Q: A tyrosine in a loop is the only aromatic residue at this site on a DUF2007 domain-containing protein from Clostridia. The rest is a mix of hydrophobic, polar and charged side chains, mostly on helices and strands. How should I read edits to a nanobody against it?

The target sequence is: MNGMALLAVVYPPEDSIIEGVLQTAGIKVLKLRESIAPVEGIAIGPLAEIKIYVPEDQLQTARDILSWAQQ

The starting nanobody is: QVQLVESGGGSVQAGGSLRLSCAASGSTSGIFIVGWFRQAPGKEREGVAALYKLTGRTYYADSVKGRFTVSLDNAKNTVYLQMNSLKPEDTALYYCAASEDITSGTFKPASYKYWGQGTQVTVSA

Structure prediction before any mutation:
Amino acid sequence: MNGMALLAVVYPPEDSIIEGVLQTAGIKVLKLRESIAPVEGIAIGPLAEIKIYVPEDQLQTARDILSWAQQ
Amino acid sequence: QVQLVESGGGSVQAGGSLRLSCAASGSTSGIFIVGWFRQAPGKEREGVAALYKLTGRTYYADSVKGRFTVSLDNAKNTVYLQMNSLKPEDTALYYCAASEDITSGTFKPASYKYWGQGTQVTVSA
């Protein structure tokens, strides 16, 4: 991930909640989930974890915002 | 620096209940996630339950869903694991864990920076 750093690896819906908090603070968020294609061609998304990335120069700021939001 | 101390383990017959406690002290305001893990002899440490402090949301391993409940008392900085309908296969050393972030996964031990000493749970048939 060019210029992006890994912030968290979480299950839904925690990914959407974190994204919302960070976007409200003006921090860009990229979410990645690995897809699993079953043998029969039916795409069933497992409870796969979602990787959440932010710009690397905002990683500590993102962590501070999430910590503050819990107060 | 965060210190975690588990308590509440013991011996119980199958079908019984136990409540584990995890008291947290030190610099706890930055903790993002708390989790419970367990390790049976000869097995790898596995995730049991997790709680995200931001939202209060909880997640469970399939093997314990409907039987175990994780909860948090923010005022006491204490996390609980209520274990009902216990089975012999629940016998293990139970650990409380916590971290400021999570970069390897919710139920990955490598994601957690702080660990307690563990409390033994033994379930007899």

A: Every structure here, and every gain or loss, is a computed estimate rather than a measurement. Each round edits the current lead, the best nanobody so far, and is compared with it. Numbering is sequential along each chain and follows no antibody scheme.

Q: What comes of changing the nanobody's tyrosine 52 to arginine?

A: Tyr52 sits in CDR2, the second binding loop. The starting design has no reliable placement on the target, so its contacts are unknown. The edit ranks worse. The placement stays uncertain with Arg52, leaving no structural explanation.

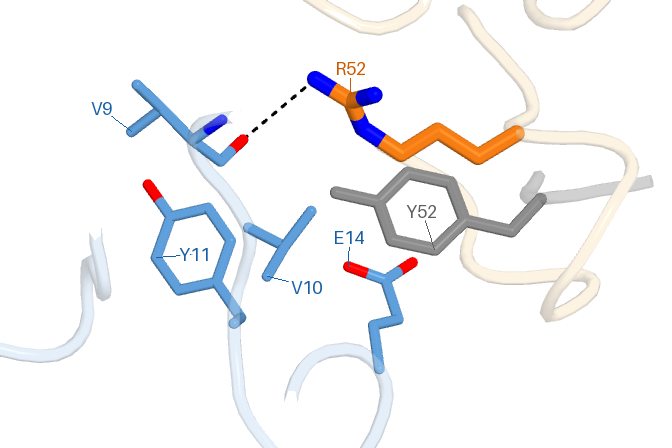
Tyrosine 52 to arginine, with the old side chain in gray, the new one in orange, and target residues Val9, Val10, Tyr11 and Glu14 in blue. Here and below, any dashes link polar atoms that lie close in one sampled model; only those that persist from model to model count as bonds in the text.

Q: And leucine 54 to glutamine?

A: Leu54, also in CDR2, has no assignable partner. This edit is predicted to be harmful. It trades a hydrophobic side chain for a polar one without yielding a dependable pose.

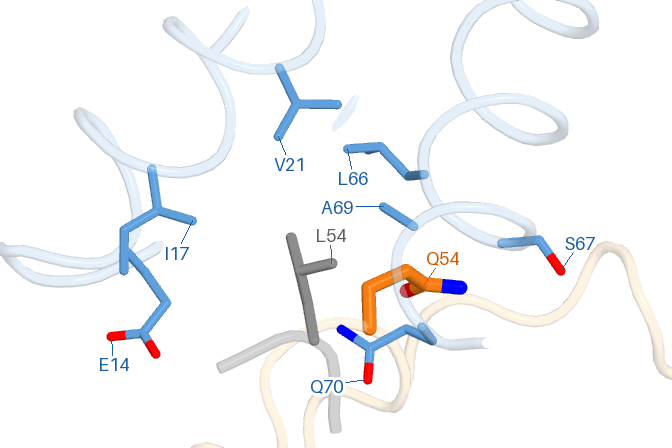
Leucine 54 to glutamine, with target residues including Glu14, Ile17, Leu66 and Gln70.

Q: What about phenylalanine 32 to tyrosine together with glycine 105 to leucine?

A: Phe32 is in CDR1 and Gly105 in CDR3, neither with known contacts. The pair ranks worse. The pose remains unresolved, and the two effects cannot be separated.

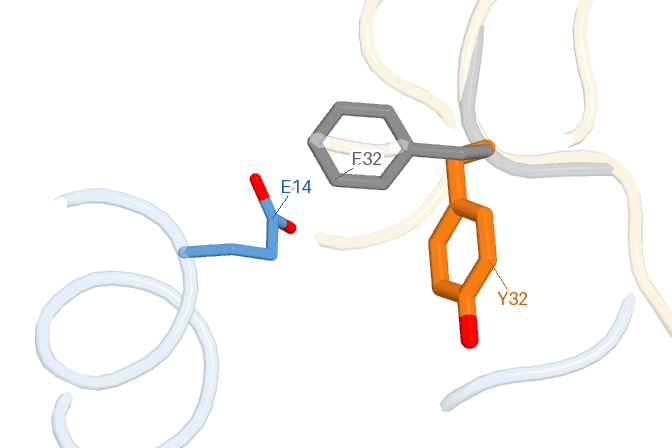
Phenylalanine 32 to tyrosine, with the old binder laid onto the new pose and target Glu14 drawn.

Q: Suppose the only edit is glycine 105 to asparagine.

A: Gly105 still has no defined partner, and the result ranks worse. Asparagine restricts the backbone more than glycine does, but there is no trustworthy complex to show whether that matters.

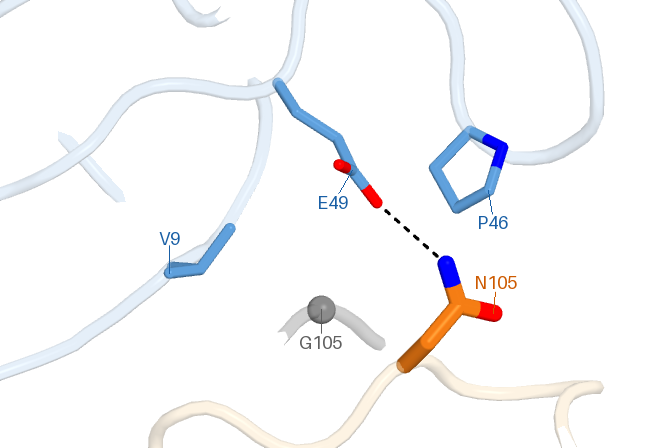
Glycine 105 to asparagine, with target Val9, Pro46 and Glu49.

Q: How does threonine 103 to lysine fare?

A: What Thr103 of CDR3 touches is unclear at this stage. Lysine is predicted to be harmful there. Its long, positively charged side chain leaves the nanobody's position unsettled.

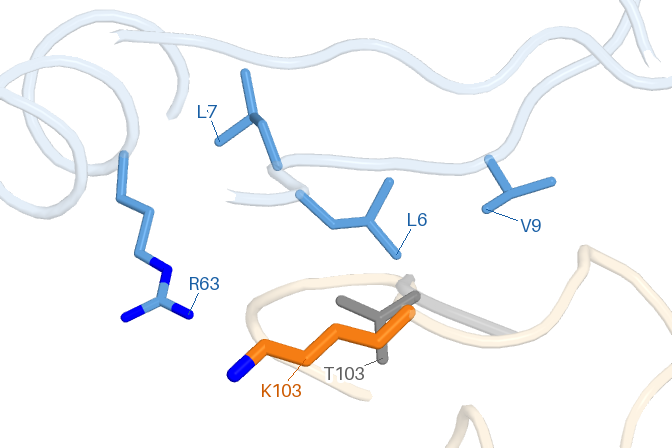
Threonine 103 to lysine, with target Leu6, Leu7, Val9 and Arg63.

Q: And threonine 55 to glutamate?

A: Thr55 belongs to CDR2 and likewise lacks established contacts. With a negative charge here the design ranks worse, and the model is too uncertain to say why.

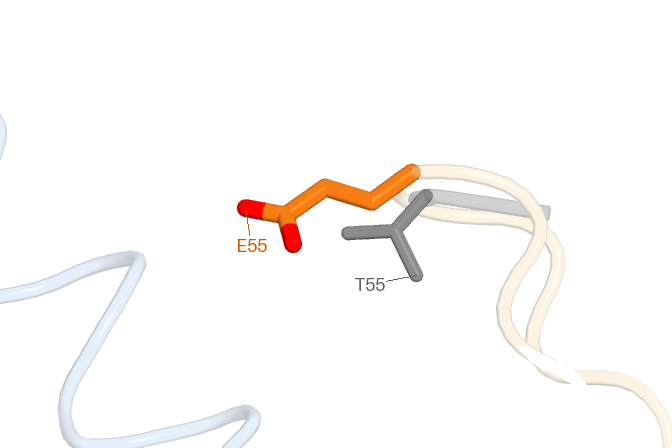
Threonine 55 to glutamate, with the old binder laid onto the new pose and no target residue close enough to draw.

Q: What does glycine 105 to alanine do?

A: It adds just a methyl group to that CDR3 glycine, whose surroundings are undetermined. It ranks worse, again without a credible pose. Every replacement of Gly105 so far accompanies a loss, so the loop may need glycine's flexibility. The starting design remains the current lead.

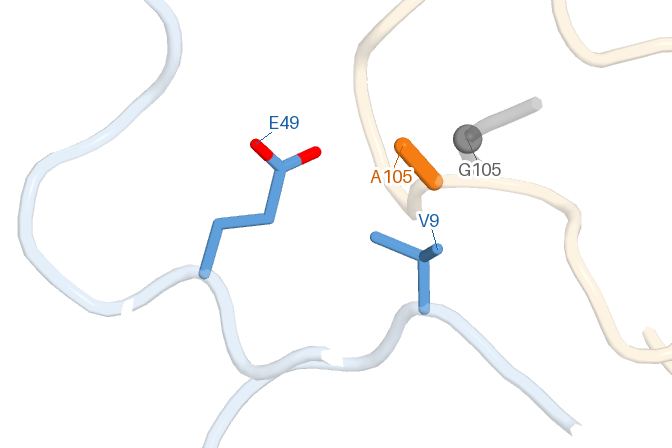
Glycine 105 to alanine, with target Val9 and Glu49.

Q: What about glycine 30 to tyrosine?

A: Gly30, in CDR1, has no side chain and no known contact. The edit ranks far better and gives the new current lead. The nanobody now has a well-defined pose, in which Tyr30 hydrogen-bonds to the target's Asp64 and rests against both Asp64 and Ser67. Tyrosine probably anchors the loop by offering this helical surface a broad ring and a hydroxyl suited to a carboxylate.

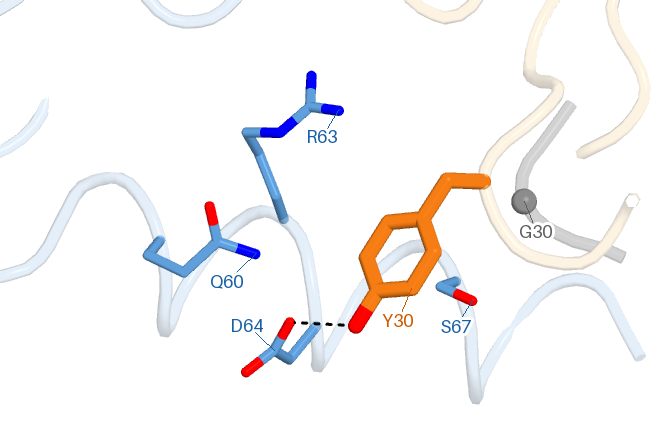
Glycine 30 to tyrosine, with target Gln60, Arg63, Asp64 and Ser67.

Q: With Tyr30 in place, what follows from tyrosine 52 to asparagine?

A: Tyr52 only grazes the target's Val9, Val10 and Glu14. The edit is predicted to be very harmful. Asn52 keeps just a faint contact with Glu14, and the pose shifts. The nanobody's Tyr30 gains a hydrogen bond to target Gln60 and its Leu54 meets target Leu66, while its Ser29 backbone loses a hydrogen bond to target Ser67. A large side chain at 52 may help seat the nanobody even when its contacts are light.

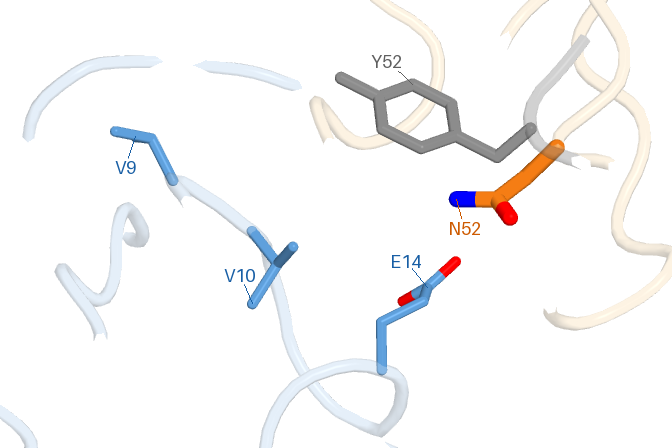
Tyrosine 52 to asparagine, with target Val9, Val10 and Glu14.

Q: And tyrosine 52 to arginine combined with arginine 57 to isoleucine?

A: Tyr52 has those same light contacts, and Arg57, also in CDR2, lies against the target's Pro13 and Glu14. The pair ranks better, and both edits enter the current lead. Arg52 presses against Glu14 and forms a salt bridge with it, while Ile57 keeps the contact with Pro13. The nanobody's Thr55 gives up its hydrogen bond to Glu14.

The positive charge may be better placed at 52, with isoleucine suiting the nonpolar proline ring, but neither edit can take the credit alone. Arg52 by itself ranks worse in the starting design, so any benefit may depend on Tyr30 or Ile57.

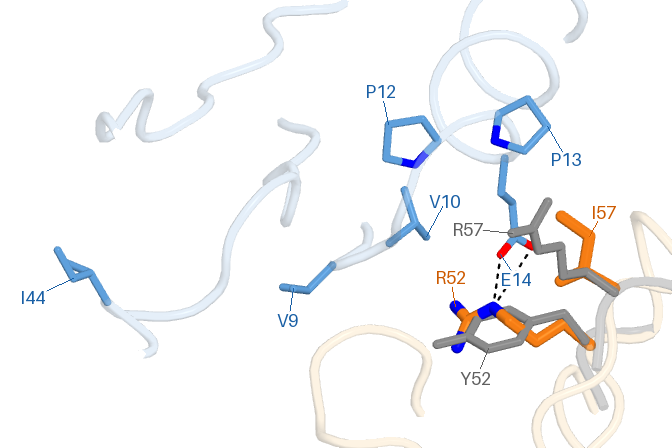
Tyrosine 52 to arginine and arginine 57 to isoleucine, with target residues including Val10, Pro13 and Glu14.

Q: How about lysine 53 to histidine?

A: Lys53, in CDR2, leans on the target's Gln70. Histidine ranks far worse, and the nanobody can no longer be placed reliably. A shorter, rigid ring perhaps cannot reproduce the fit of lysine's slender chain.

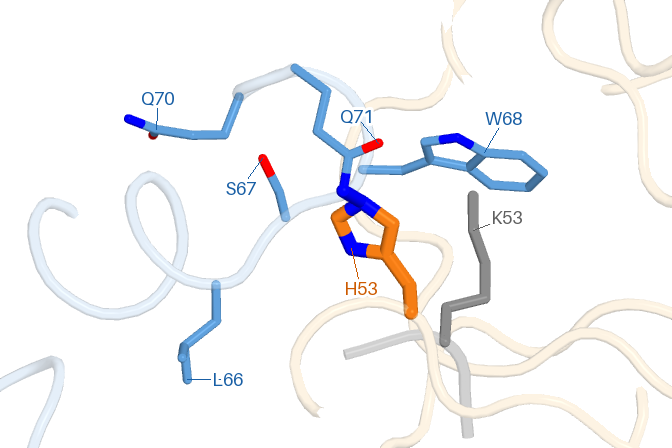
Lysine 53 to histidine, with target Leu66, Ser67, Trp68, Gln70 and Gln71.

Q: What happens with tyrosine 30 to leucine?

A: Tyr30 hydrogen-bonds to the target's Asp64 and lies against it and Ser67. Leucine is predicted to be very harmful. The pose becomes uncertain, which suggests that hydrophobic bulk cannot substitute for the ring and hydroxyl on this polar patch.

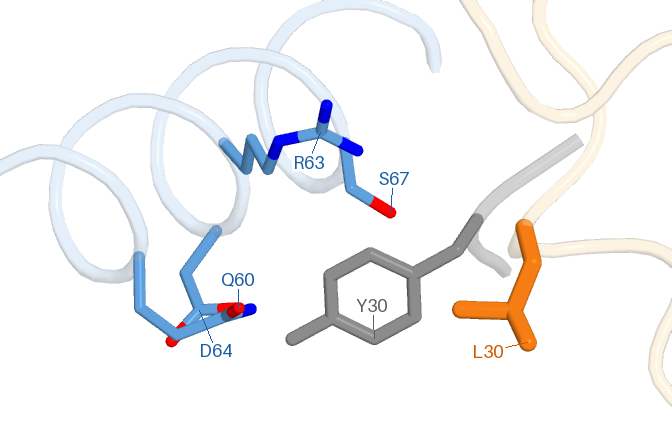
Tyrosine 30 to leucine, with target Gln60, Arg63, Asp64 and Ser67.

Q: And lysine 53 to arginine plus tyrosine 59 to phenylalanine?

A: Lys53 contacts the target's Gln70, while Tyr59 of CDR2 just brushes the target's loop tyrosine, Tyr11. Together the edits rank far worse. Arg53 lies against target Trp68 instead, and Phe59 has no consistent partner.

The nanobody's Ser29 gains a backbone hydrogen bond with Trp68, and its Ser104 bonds to target Val9 and Glu49. However, CDR1 loses the backbone hydrogen bonds from Ser29 to target Ser67 and Gln70, and from Ile31 to Gln70. Those losses may outweigh the gains, though this round cannot assign them to either edit.

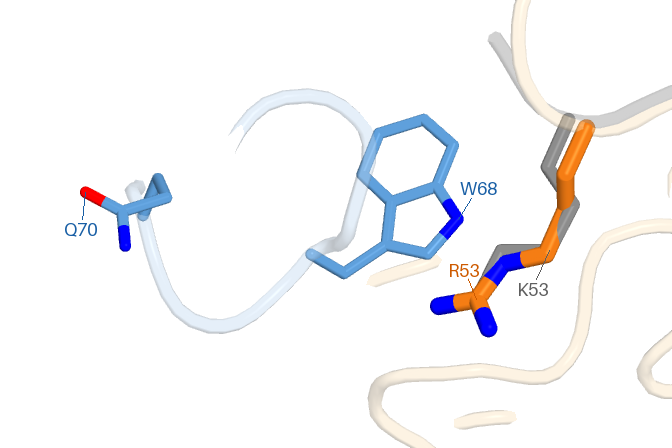
Lysine 53 to arginine, with target Trp68 and Gln70.

Q: What of tyrosine 30 to aspartate with arginine 52 to tyrosine?

A: Tyr30 engages the target's Asp64 and Ser67, and Arg52 makes the salt bridge to target Glu14. The combination is predicted to be very harmful. Asp30 hydrogen-bonds to Ser67 but no longer engages Asp64, and Tyr52 touches Glu14 without pairing charges. The nanobody's Thr55 regains its bond to Glu14, while its Leu54 loses contact with target Ile18. Repulsion from Asp64 and the missing salt bridge could both contribute.

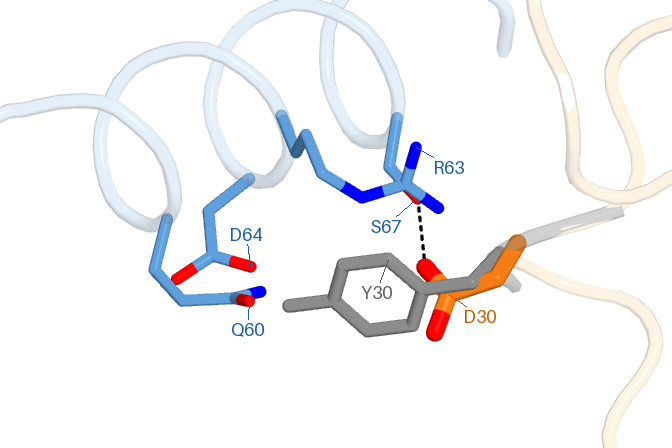
Tyrosine 30 to aspartate, with target Gln60, Arg63, Asp64 and Ser67.

Q: And tyrosine 30 to glutamate on its own?

A: This again replaces the residue that sits on the target's Asp64 and Ser67. It ranks far worse, and no dependable pose remains. Glutamate lacks the ring and would bring a negative charge near Asp64, either of which could explain the loss.

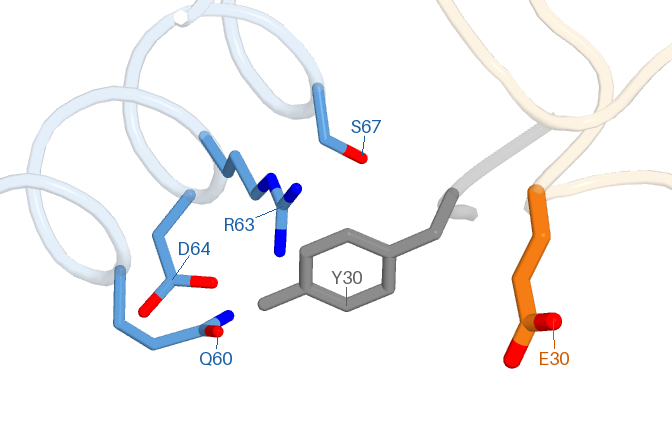
Tyrosine 30 to glutamate, with target Gln60, Arg63, Asp64 and Ser67.

Q: How does leucine 54 to arginine turn out?

A: In the current lead, Leu54 nestles against the target's Ile18, Ala69 and Gln70. Arginine there is predicted to be very harmful, and the complex loses its clear arrangement. That largely nonpolar spot probably accommodates a long, charged side chain poorly. The earlier loss with glutamine fits the same reading.

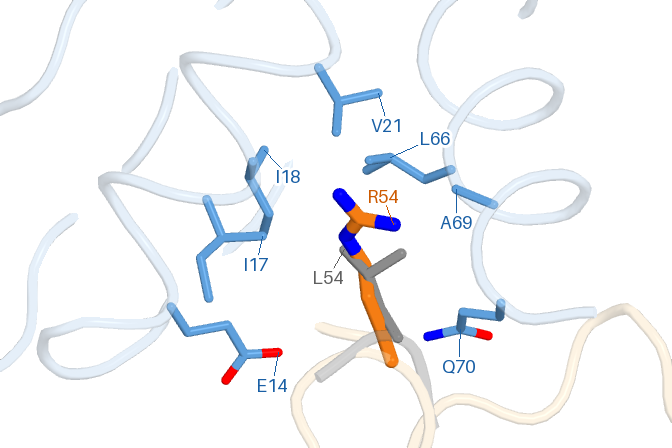
Leucine 54 to arginine, with target residues including Ile17, Ile18, Ala69 and Gln70.

Q: What about tyrosine 30 to histidine along with threonine 103 to isoleucine?

A: Tyr30 has its contacts with the target's Asp64 and Ser67, and Thr103 rests on target Leu6. This design ranks far worse. His30 keeps a hydrogen bond to Asp64 and lies against target Arg63 and Ser67, whereas Ile103 only skims target Val9.

The nanobody's Leu54 gains a backbone hydrogen bond to target Gln70 but leaves target Ile18. Its Ser104 pairs backbones with Val9 and touches target Tyr11. Keeping a bond to Asp64 is apparently not enough, but either edit could be responsible.

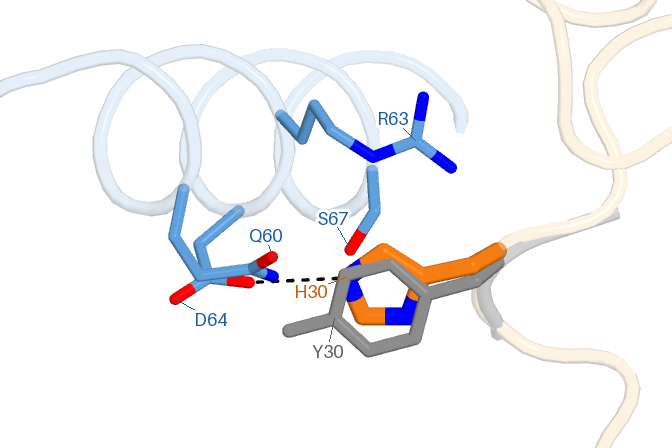
Tyrosine 30 to histidine, with target Gln60, Arg63, Asp64 and Ser67.

Q: And isoleucine 102 to leucine?

A: Ile102, in CDR3, sits against the target's Ala8 and makes a backbone-to-backbone hydrogen bond with Val9 on the same strand. The edit is predicted to be helpful and joins the current lead. Leu102 makes the same contacts, so they do not explain the gain. Moving the side chain's branch away from the backbone might ease the fit.

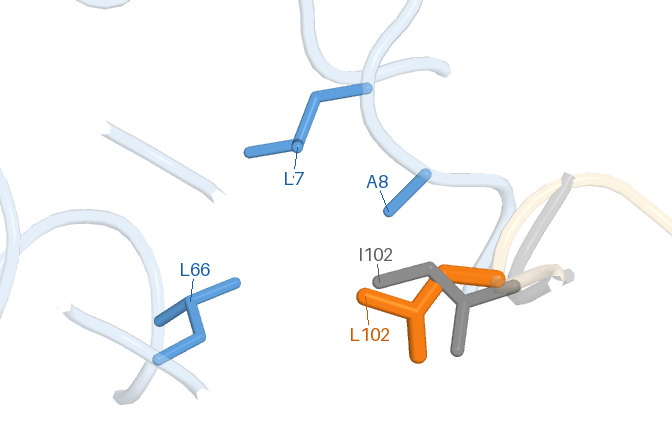
Isoleucine 102 to leucine, with target Leu7, Ala8 and Leu66.

Q: What does lysine 53 to arginine do by itself?

A: Lys53 still lies against the target's Gln70. The edit ranks far worse. Arg53 again moves to target Trp68, which also gains a backbone hydrogen bond with the nanobody's Ser29 and a contact with its framework residue Asn74. The backbone bonds from CDR1 to target Ser67 and Gln70 disappear as before. Arginine thus produces this rearrangement without Phe59. Since the charge is unchanged, its broader tip, which can stack on tryptophan, may be drawing the loops out of position.

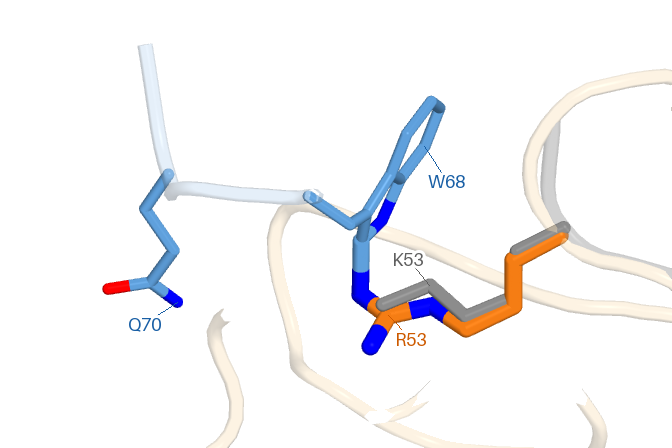
Lysine 53 to arginine, with target Trp68 and Gln70.

Q: Which design is best overall?

A: It carries glycine 30 to tyrosine, tyrosine 52 to arginine, arginine 57 to isoleucine and isoleucine 102 to leucine. It ranks far better than the start and has a confidently predicted interface, though whether it really binds is unknown.

Its sequence is: QVQLVESGGGSVQAGGSLRLSCAASGSTSYIFIVGWFRQAPGKEREGVAALRKLTGITYYADSVKGRFTVSLDNAKNTVYLQMNSLKPEDTALYYCAASEDLTSGTFKPASYKYWGQGTQVTVSA

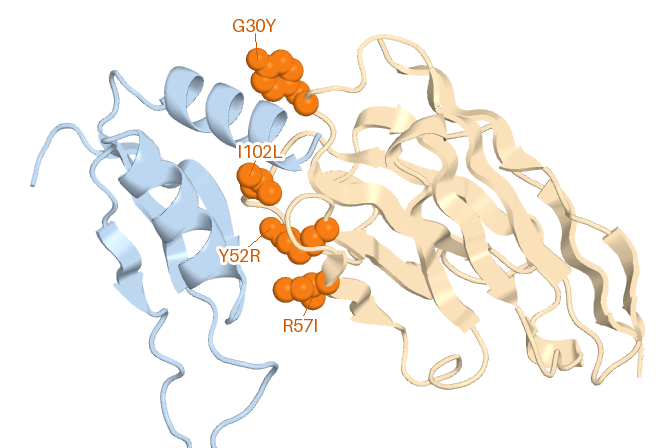
The whole final complex, with the target in pale blue, the binder in pale orange and the side chains that differ from the start as orange spheres.

Q: So what does this target want from a binder?

A: In CDR1, the predictions most clearly favor tyrosine at 30, offering a ring and a hydrogen bond to the target's helical patch at Asp64 and Ser67. Around it, the nanobody's Ser29 backbone bonds to target Ser67 and Gln70, its Ile31 backbone bonds to Gln70, and its Phe32 covers target Leu66, Ser67 and Gln70. Framework Asn74 adds a hydrogen bond to the backbone of Gln70.

In CDR2, they favor lysine at 53 against Gln70 and a hydrophobic leucine at 54 against target Ile18 and Ala69. Arg52 and Ile57 are favored as a pair, supplying a positive charge for target Glu14 and a nonpolar surface for target Pro13. The nanobody's Thr55 meets target Glu14 and Ile17, and its Tyr59 meets target Tyr11. In CDR3, leucine is preferred to isoleucine at 102, along the target's Ala8 and Val9, with Thr103 resting on target Leu6.

The predictions argue against leucine or an acidic residue at binder position 30, asparagine at 52, histidine or arginine at 53, and glutamine or arginine at 54. More tentatively, they favor leaving Gly105 alone. They also disfavor gaining contact with the target's Trp68 at the cost of the backbone hydrogen bonds to its Ser67 and Gln70.